The target was the PRC-barrel domain-containing protein from an unclassified Agreia.

Target sequence: MIESRDIGGIVGAPALDPDGQKVGTVTQVLVDAESGQPRWATVNPGLFSGSDAFVPLDRAEWDREHLLLPYSKEQLKDSPRFAIDKALVPAEQELLRRHYDPDPADGSAATSDDAPGKHAGPVI

Starting minibinder sequence: QSSKEFNMFIVVKLPKTKEIGGKEYQLFKIIGFVNDGKKQKIIKKIEQLALIPDNELSNFEEIIEEAREILKELEKQ

This is the structural model for those sequences.
């Protein structure tokens, strides 16, 4: 959802959690040079951490005023911290992805498809 | 060589603004990194400044395309 045209508005904008609470201010956007696609942002939490947190943009949204994150303050607070004056290397990106998505199969498609008892239901 | 996908730009908005002809411009720094081709390390970086009018921030796509072109030129060295 985040596109290159959004970068100029996103940098410097507030970031919000799913409850609409501000989790910090966007300080940088990291862009994949081959595709031009924004991949990461750094968020300065201000009040609860002295360093910026990296957040993935692949599930983020932009409403023209706020960067809307599907992540909680706690997730940002507990995220791995890396230097912000260089690009992330693949190993660092993998650590961040695992932090924010520790199990790619966490979509619970396991609805209650209990195999109902056969036709051996209550007889008489 | 690792994937080209770990070459990145960092976009930072600088606190200064500039007024030109009655328009206010935002100042951005774009920092590009050049891959050495054989290692998964970034060995060069490029810094560029971009002045973008407030009402044209949606044109950031063109700024990114310019940065990509410059980075590709440096990779030929």
């Amino acid at each position: 959802m985040i596109e290159s045209r959004d970068i100029g508005g996103i940098v410097g904008a507030p970031a919000l959690d799913p409850d609409g609470q501000k989790v910090g201010t966007v300080t940088q956007v990291l862009v994949d040079a081959e595709s031009g696609q924004p991949r990461w942002a750094t968020v300065n939490p201000g009040l609860f951490s002295g360093s910026d947190a990296f957040v993935p943009l692949d599930r983020a949204e932009w409403d023209r005023e706020h960067l809307l994150l599907p992540y909680s303050k706690e997730q940002l607070k507990d995220s791995p911290r890396f230097a912000i004056d260089k690009a992330l290397v693949p190993a660092e990106q993998e650590l961040l992805r695992r932090h924010y998505d520790p199990d790619p199969a966490d979509g619970s498609a396991a609805t209650s498809d209990d195999a109902p008892g056969k036709h051996a239901g209550p007889v008489i | 060589q690792s994937s080209k996908e770990f070459n990145m730009f960092i976009v930072v908005k600088l606190p200064k603004t500039k007024e030109i002809g009655g328009k206010e411009y935002q100042l951005f720094k774009i920092i590009g990194f050049v891959n050495d081709g054989k290692k998964q390390k970034i060995i060069k970086k490029i810094e560029q400044l971009a002045l973008i009018p407030d009402n044209e921030l949606s044109n950031f796509e063109e700024i990114i395309e310019e940065a990509r072109e410059i980075l590709k030129e440096l990779e030929k060295q």

All structures and changes in binding described here were computed, and none was confirmed by measurement.

Round 1 made the substitution F9→M in the binder's first strand, where F9 had rested against target V31 and A33 and shared a backbone hydrogen bond with V31. With F9→M in place, predicted binding was stronger than for the starting design. Methionine kept the same contacts, so its slimmer, flexible side chain may simply have fitted better. This variant became the template, the best design so far and the basis for further substitutions.

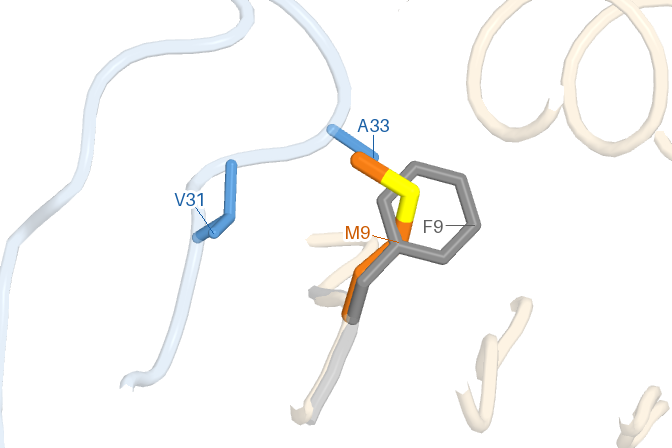
F9→M beside target V31 and A33, with the old side chain gray, the new one orange and target residues blue. These views use one predicted model apiece and draw its polar contacts as dashes; the text goes by what most predictions agree on, which may be fewer bonds.

Round 2 introduced F33→Y + N35→I in the third strand. Binder F33 had touched target K86 and A87, while N35 had no lasting contact. The variant gained predicted affinity and became the template. Y33 added a hydrogen bond to the backbone of target D85, I35 met target V89, and binder Q40 formed a hydrogen bond to the backbone of target A91. Either the added hydroxyl or the new nonpolar contact could have helped along this target loop, but their effects were not separated.

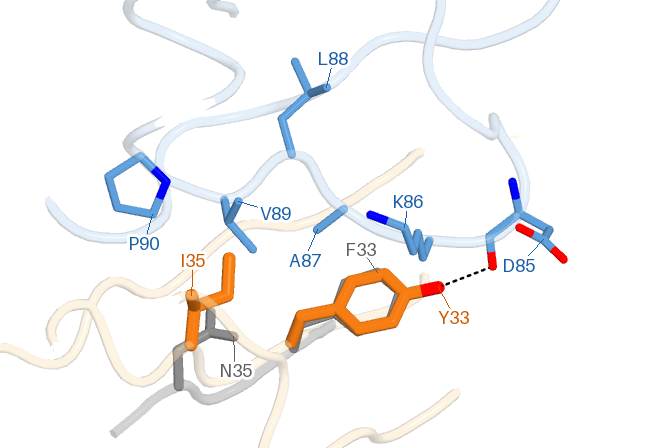
F33→Y + N35→I beside target residues D85 through P90.

Round 3 tried M9→Y, replacing the methionine that lay against target V31 and A33. Against the template, the variant lost heavily on predicted affinity. Tyrosine preserved the backbone hydrogen bond but no longer nestled against V31, and binder I64 lost touch with target S4 and I7. The rigid ring probably fitted poorly enough to disturb its neighbors.

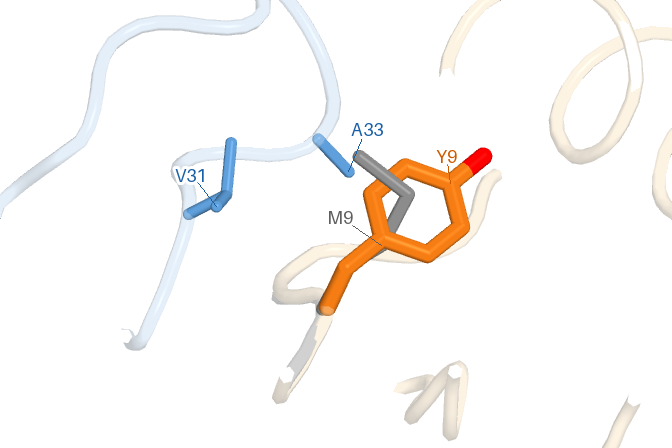
M9→Y with target V31 and A33.

Round 4 restored the original residue with M9→F, at the same site facing target V31 and A33. With this substitution, computed affinity fell sharply. Phenylalanine had the same partners as methionine, although binder I64 parted from target S4 and binder R68 from target G36. The contacts hardly explained so large a drop, but every comparison at this position suggested that a flexible chain suited it better than a ring.

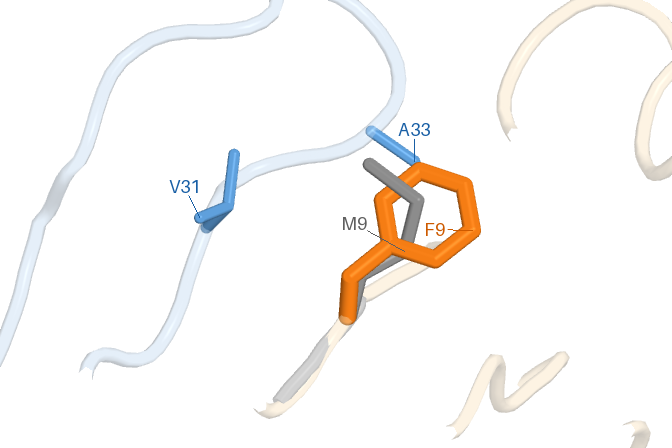
M9→F with target V31 and A33.

Round 5 made F28→I in the third strand, where the binder's ring had covered target G8. The predicted effect on binding was strongly negative. Isoleucine made no steady contact with the target. Glycine leaves its backbone exposed to a broad, flat partner, and the shorter, branched isoleucine probably could not reach that surface.

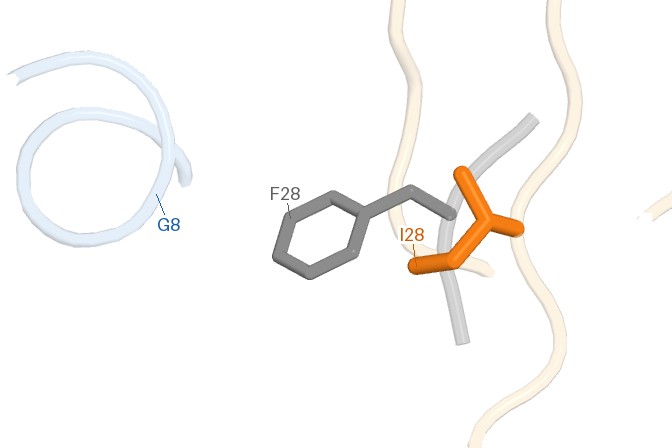
F28→I near target G8.

Round 6 placed I64→W in the binder's helix, where I64 had sat against target S4, I7 and V31. With tryptophan in place, modelled binding was far weaker than for the template. W64 still touched V31 but traded S4 and I7 for target A33 and G36, while binder M9 lost its side-chain contact with V31. The indole was likely too bulky for the space that isoleucine had filled.

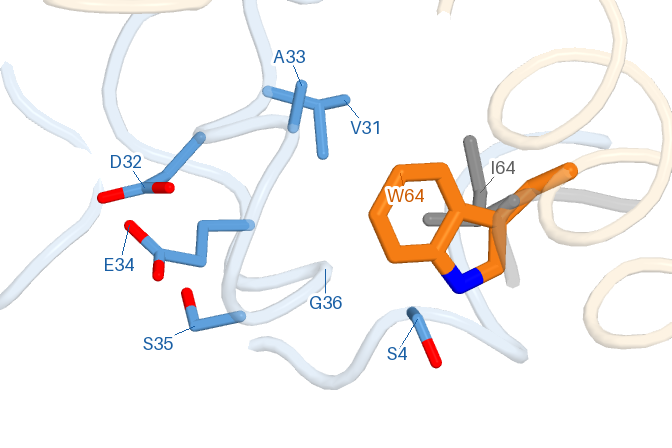
I64→W with target S4 and residues V31 through G36.

Round 7 tested F6→L in the first strand, where F6 had leaned on target P90. The variant lost predicted affinity. Leucine still reached P90, but binder I35 separated from target V89. Aromatic faces stack well on proline rings, and leucine may have been a poorer partner despite remaining in contact.

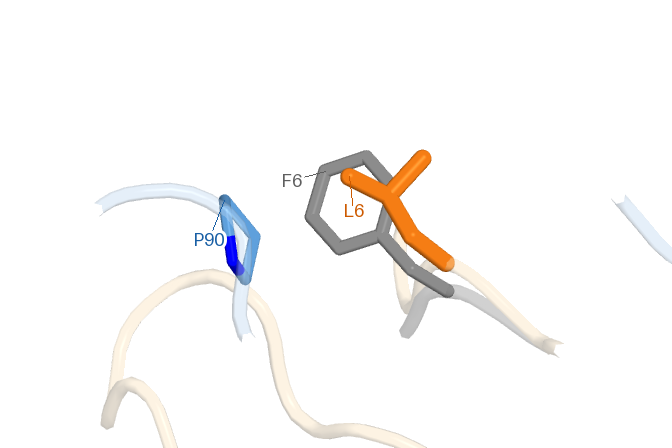
F6→L beside target P90.

Round 8 combined M9→E + F28→L. Binder M9 had touched target V31 and A33, and F28 had covered target G8. Against the template, the variant lost by a wide margin on computed affinity. L28 had no stable contact, while E9 lay against target A87 and formed hydrogen bonds to Q93 and the backbone of L88. The first strand had slipped in register, meaning that its backbone pairing had moved along by one residue: binder M8 and I10 now paired with target A33 and V31. A charge near nonpolar surface and the uncovering of G8 were both plausible costs, but neither could be singled out.

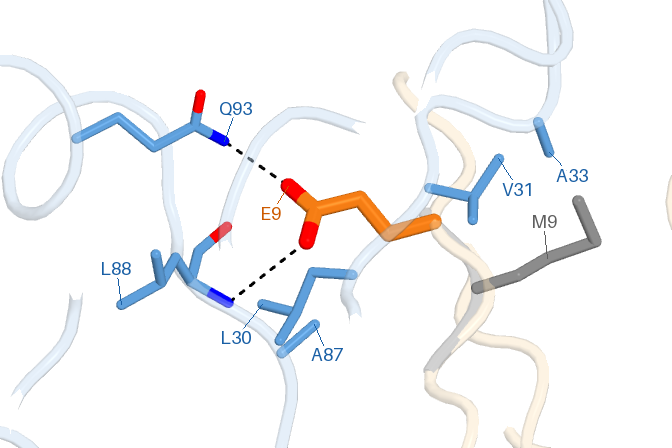
M9→E among target L30, V31, A33, A87, L88 and Q93.

Round 9 returned to the helix with I64→M, replacing the side chain that met target S4, I7 and V31. Predicted affinity fell steeply. Of those partners, methionine retained only V31. Taken with the tryptophan result, this suggested that the site needed the compact, branched shape of isoleucine and that hydrophobicity alone was not enough.

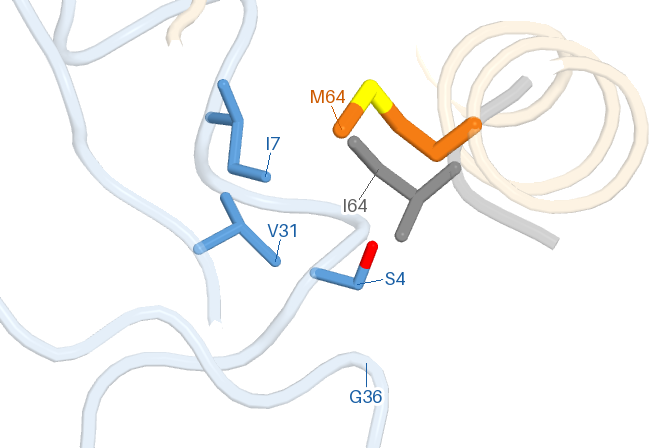
I64→M with target S4, I7, V31 and G36.

Round 10 paired V11→T + F60→H. In the binder's first strand, V11 had touched target I7 and shared a backbone hydrogen bond with V29, while in its helix F60 had spanned target R5, I7 and G8. The modelled effect on binding was severely negative. T11 touched only target Q28 and H60 only G8, and the binder shifted on the target, again changing register. Both substitutions put more polar groups where I7 had been covered, a likely cost that could not be assigned to either alone.

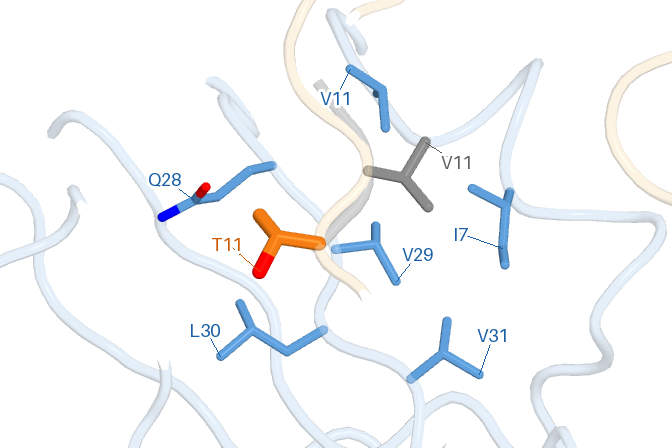
Binder V11→T with target I7, V11 and Q28 through V31.

Round 11 made Q40→F in the fourth strand. Binder Q40 had lain along target V89, P90 and A91, with a hydrogen bond to the A91 backbone. With Q40→F in place, binding was predicted to be weaker than for the template. The ring kept V89 and P90 but lost A91. Added nonpolar surface apparently did not make up for the amide's hydrogen bond.

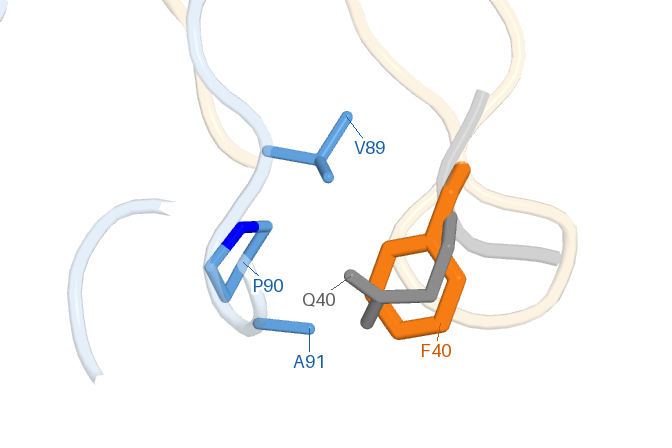
Q40→F beside target V89, P90 and A91.

Round 12 tried M8→I in the first strand, where M8 had contacted target L30 and A87. The variant lost computed affinity. Isoleucine touched the same residues, so the contacts did not explain the result.

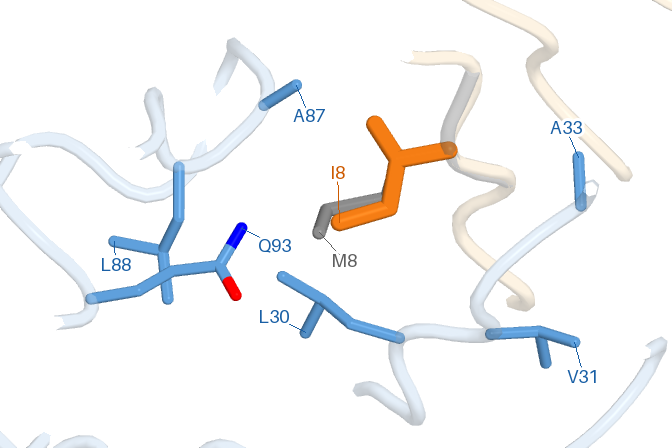
M8→I among target L30, V31, A33, A87, L88 and Q93.

Round 13 introduced L14→R in the loop after the first strand, where leucine had made no consistent target contact. Against the template, the variant won on predicted affinity, and it was carried forward. R14 lay against target G12 and T27 and formed a backbone-to-backbone hydrogen bond with T27. The strand also changed register: binder M8 replaced N7 as the partner of target A33, binder M9 moved to target L30 and A87, and binder F6 left target P90. No salt bridge to the arginine appeared, so the gain may have come from extended strand pairing and the rearrangement more than from charge.

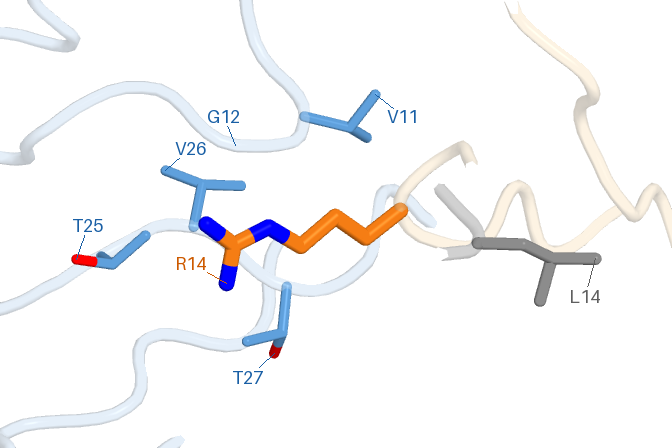
L14→R near target V11, G12 and T25 through T27, with the old binder laid onto the new pose.

Round 14 made Q40→K on this new template, in which glutamine still lay along target V89, P90 and A91 and bonded to the A91 backbone. With lysine, predicted affinity fell. K40 only grazed V89 and A91. Like phenylalanine, it failed to reproduce the hydrogen bond, which again pointed to the value of the amide.

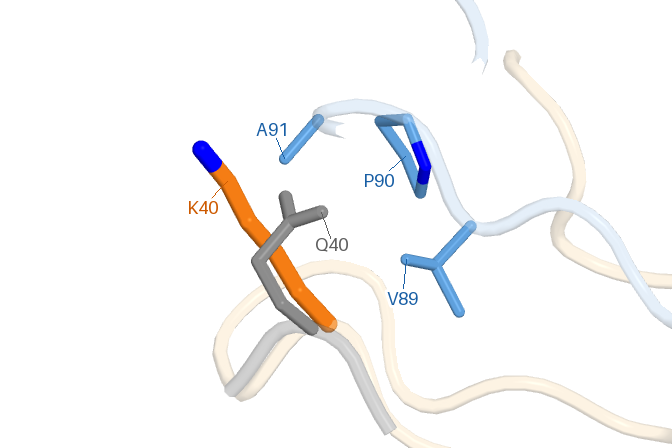
Q40→K beside target V89, P90 and A91.

Round 15 tested K72→R in the helix, where lysine had just brushed target A33. The computed effect on binding was neutral, and the template was retained. Arginine made no lasting contact, suggesting that this position lay too far toward the rim for a conservative exchange to matter.

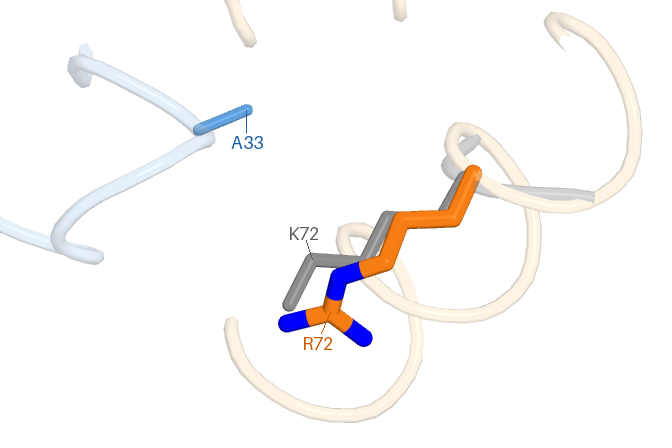
K72→R near target A33.

Round 16 made I35→Y in the third strand, where isoleucine had rested on target V89. With I35→Y in place, modelled binding was weaker than for the template. Tyrosine reached both V89 and P90, but binder Q40 lost those same partners and its hydrogen bond to target A91. The larger side chain probably gained its contact by displacing a more useful neighbor.

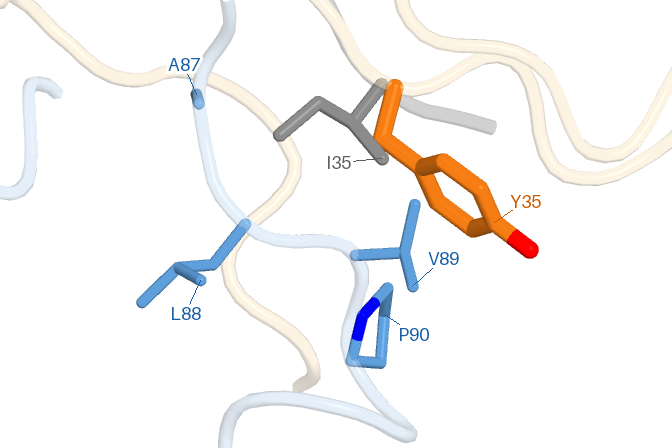
I35→Y beside target A87 through P90.

Round 17 tried N7→L in the first strand, where N7 now had only glancing contact with target E34 and P90. Against the template, the variant roughly tied on predicted affinity and was not kept. Leucine settled against P90, but this peripheral contact seemed to add little.

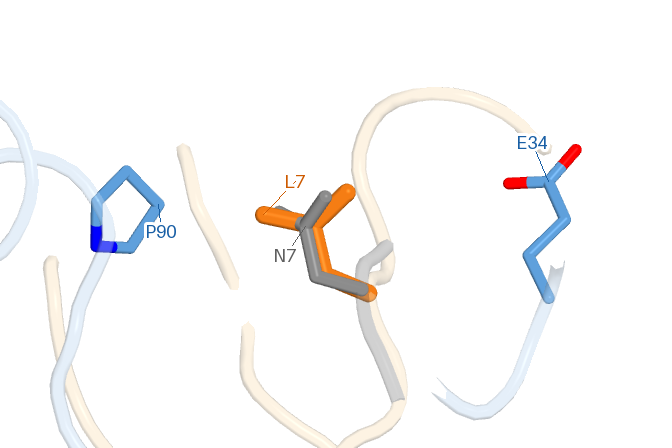
N7→L with target E34 and P90.

The best design overall was the template from round 13, carrying F9→M + L14→R + F33→Y + N35→I. Its predicted binding was far stronger than that of the starting design, and its interface was modelled with confidence.

Final sequence: QSSKEFNMMIVVKRPKTKEIGGKEYQLFKIIGYVIDGKKQKIIKKIEQLALIPDNELSNFEEIIEEAREILKELEKQ

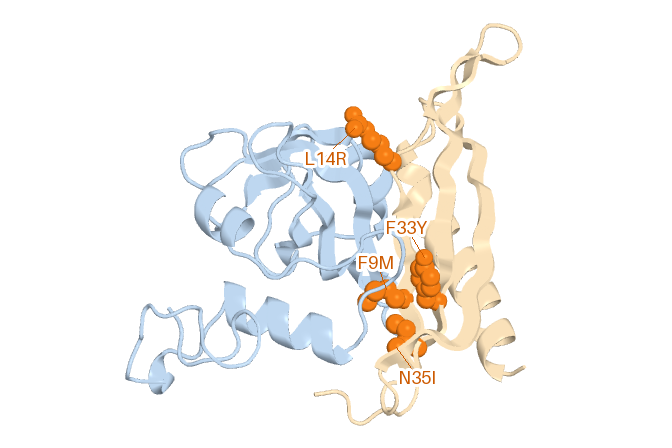
The whole final complex, with the target pale blue, the binder pale orange and the side chains that differ from the start as orange spheres.

For this target, the predictions favored a binder strand paired backbone to backbone with the target, with binder M8, I10, V12 and R14 meeting target A33, V31, V29 and T27, respectively. Arginine was preferred to leucine at position 14. Methionine was preferred to aromatic rings at 9 and to isoleucine at 8, and phenylalanine to leucine at 6, although those comparisons preceded the template's change in register.

On one side of that strand, the predictions favored closely fitted nonpolar cover for target I7, G8 and V31: an aromatic ring at binder position 28, isoleucine at 64 and, less certainly, phenylalanine at 60. Nearby, binder R68 bonded to the backbone of target A33 and E34, though it was never varied. On the other side, the target stretch from K86 to A91 was best matched by binder Y33 and I35, introduced together, and by a hydrogen-bonding glutamine at 40. The changes to avoid were shortening the side chain at 28, enlarging or unbranching it at 64, making the cover over target I7 more polar, and replacing or crowding Q40.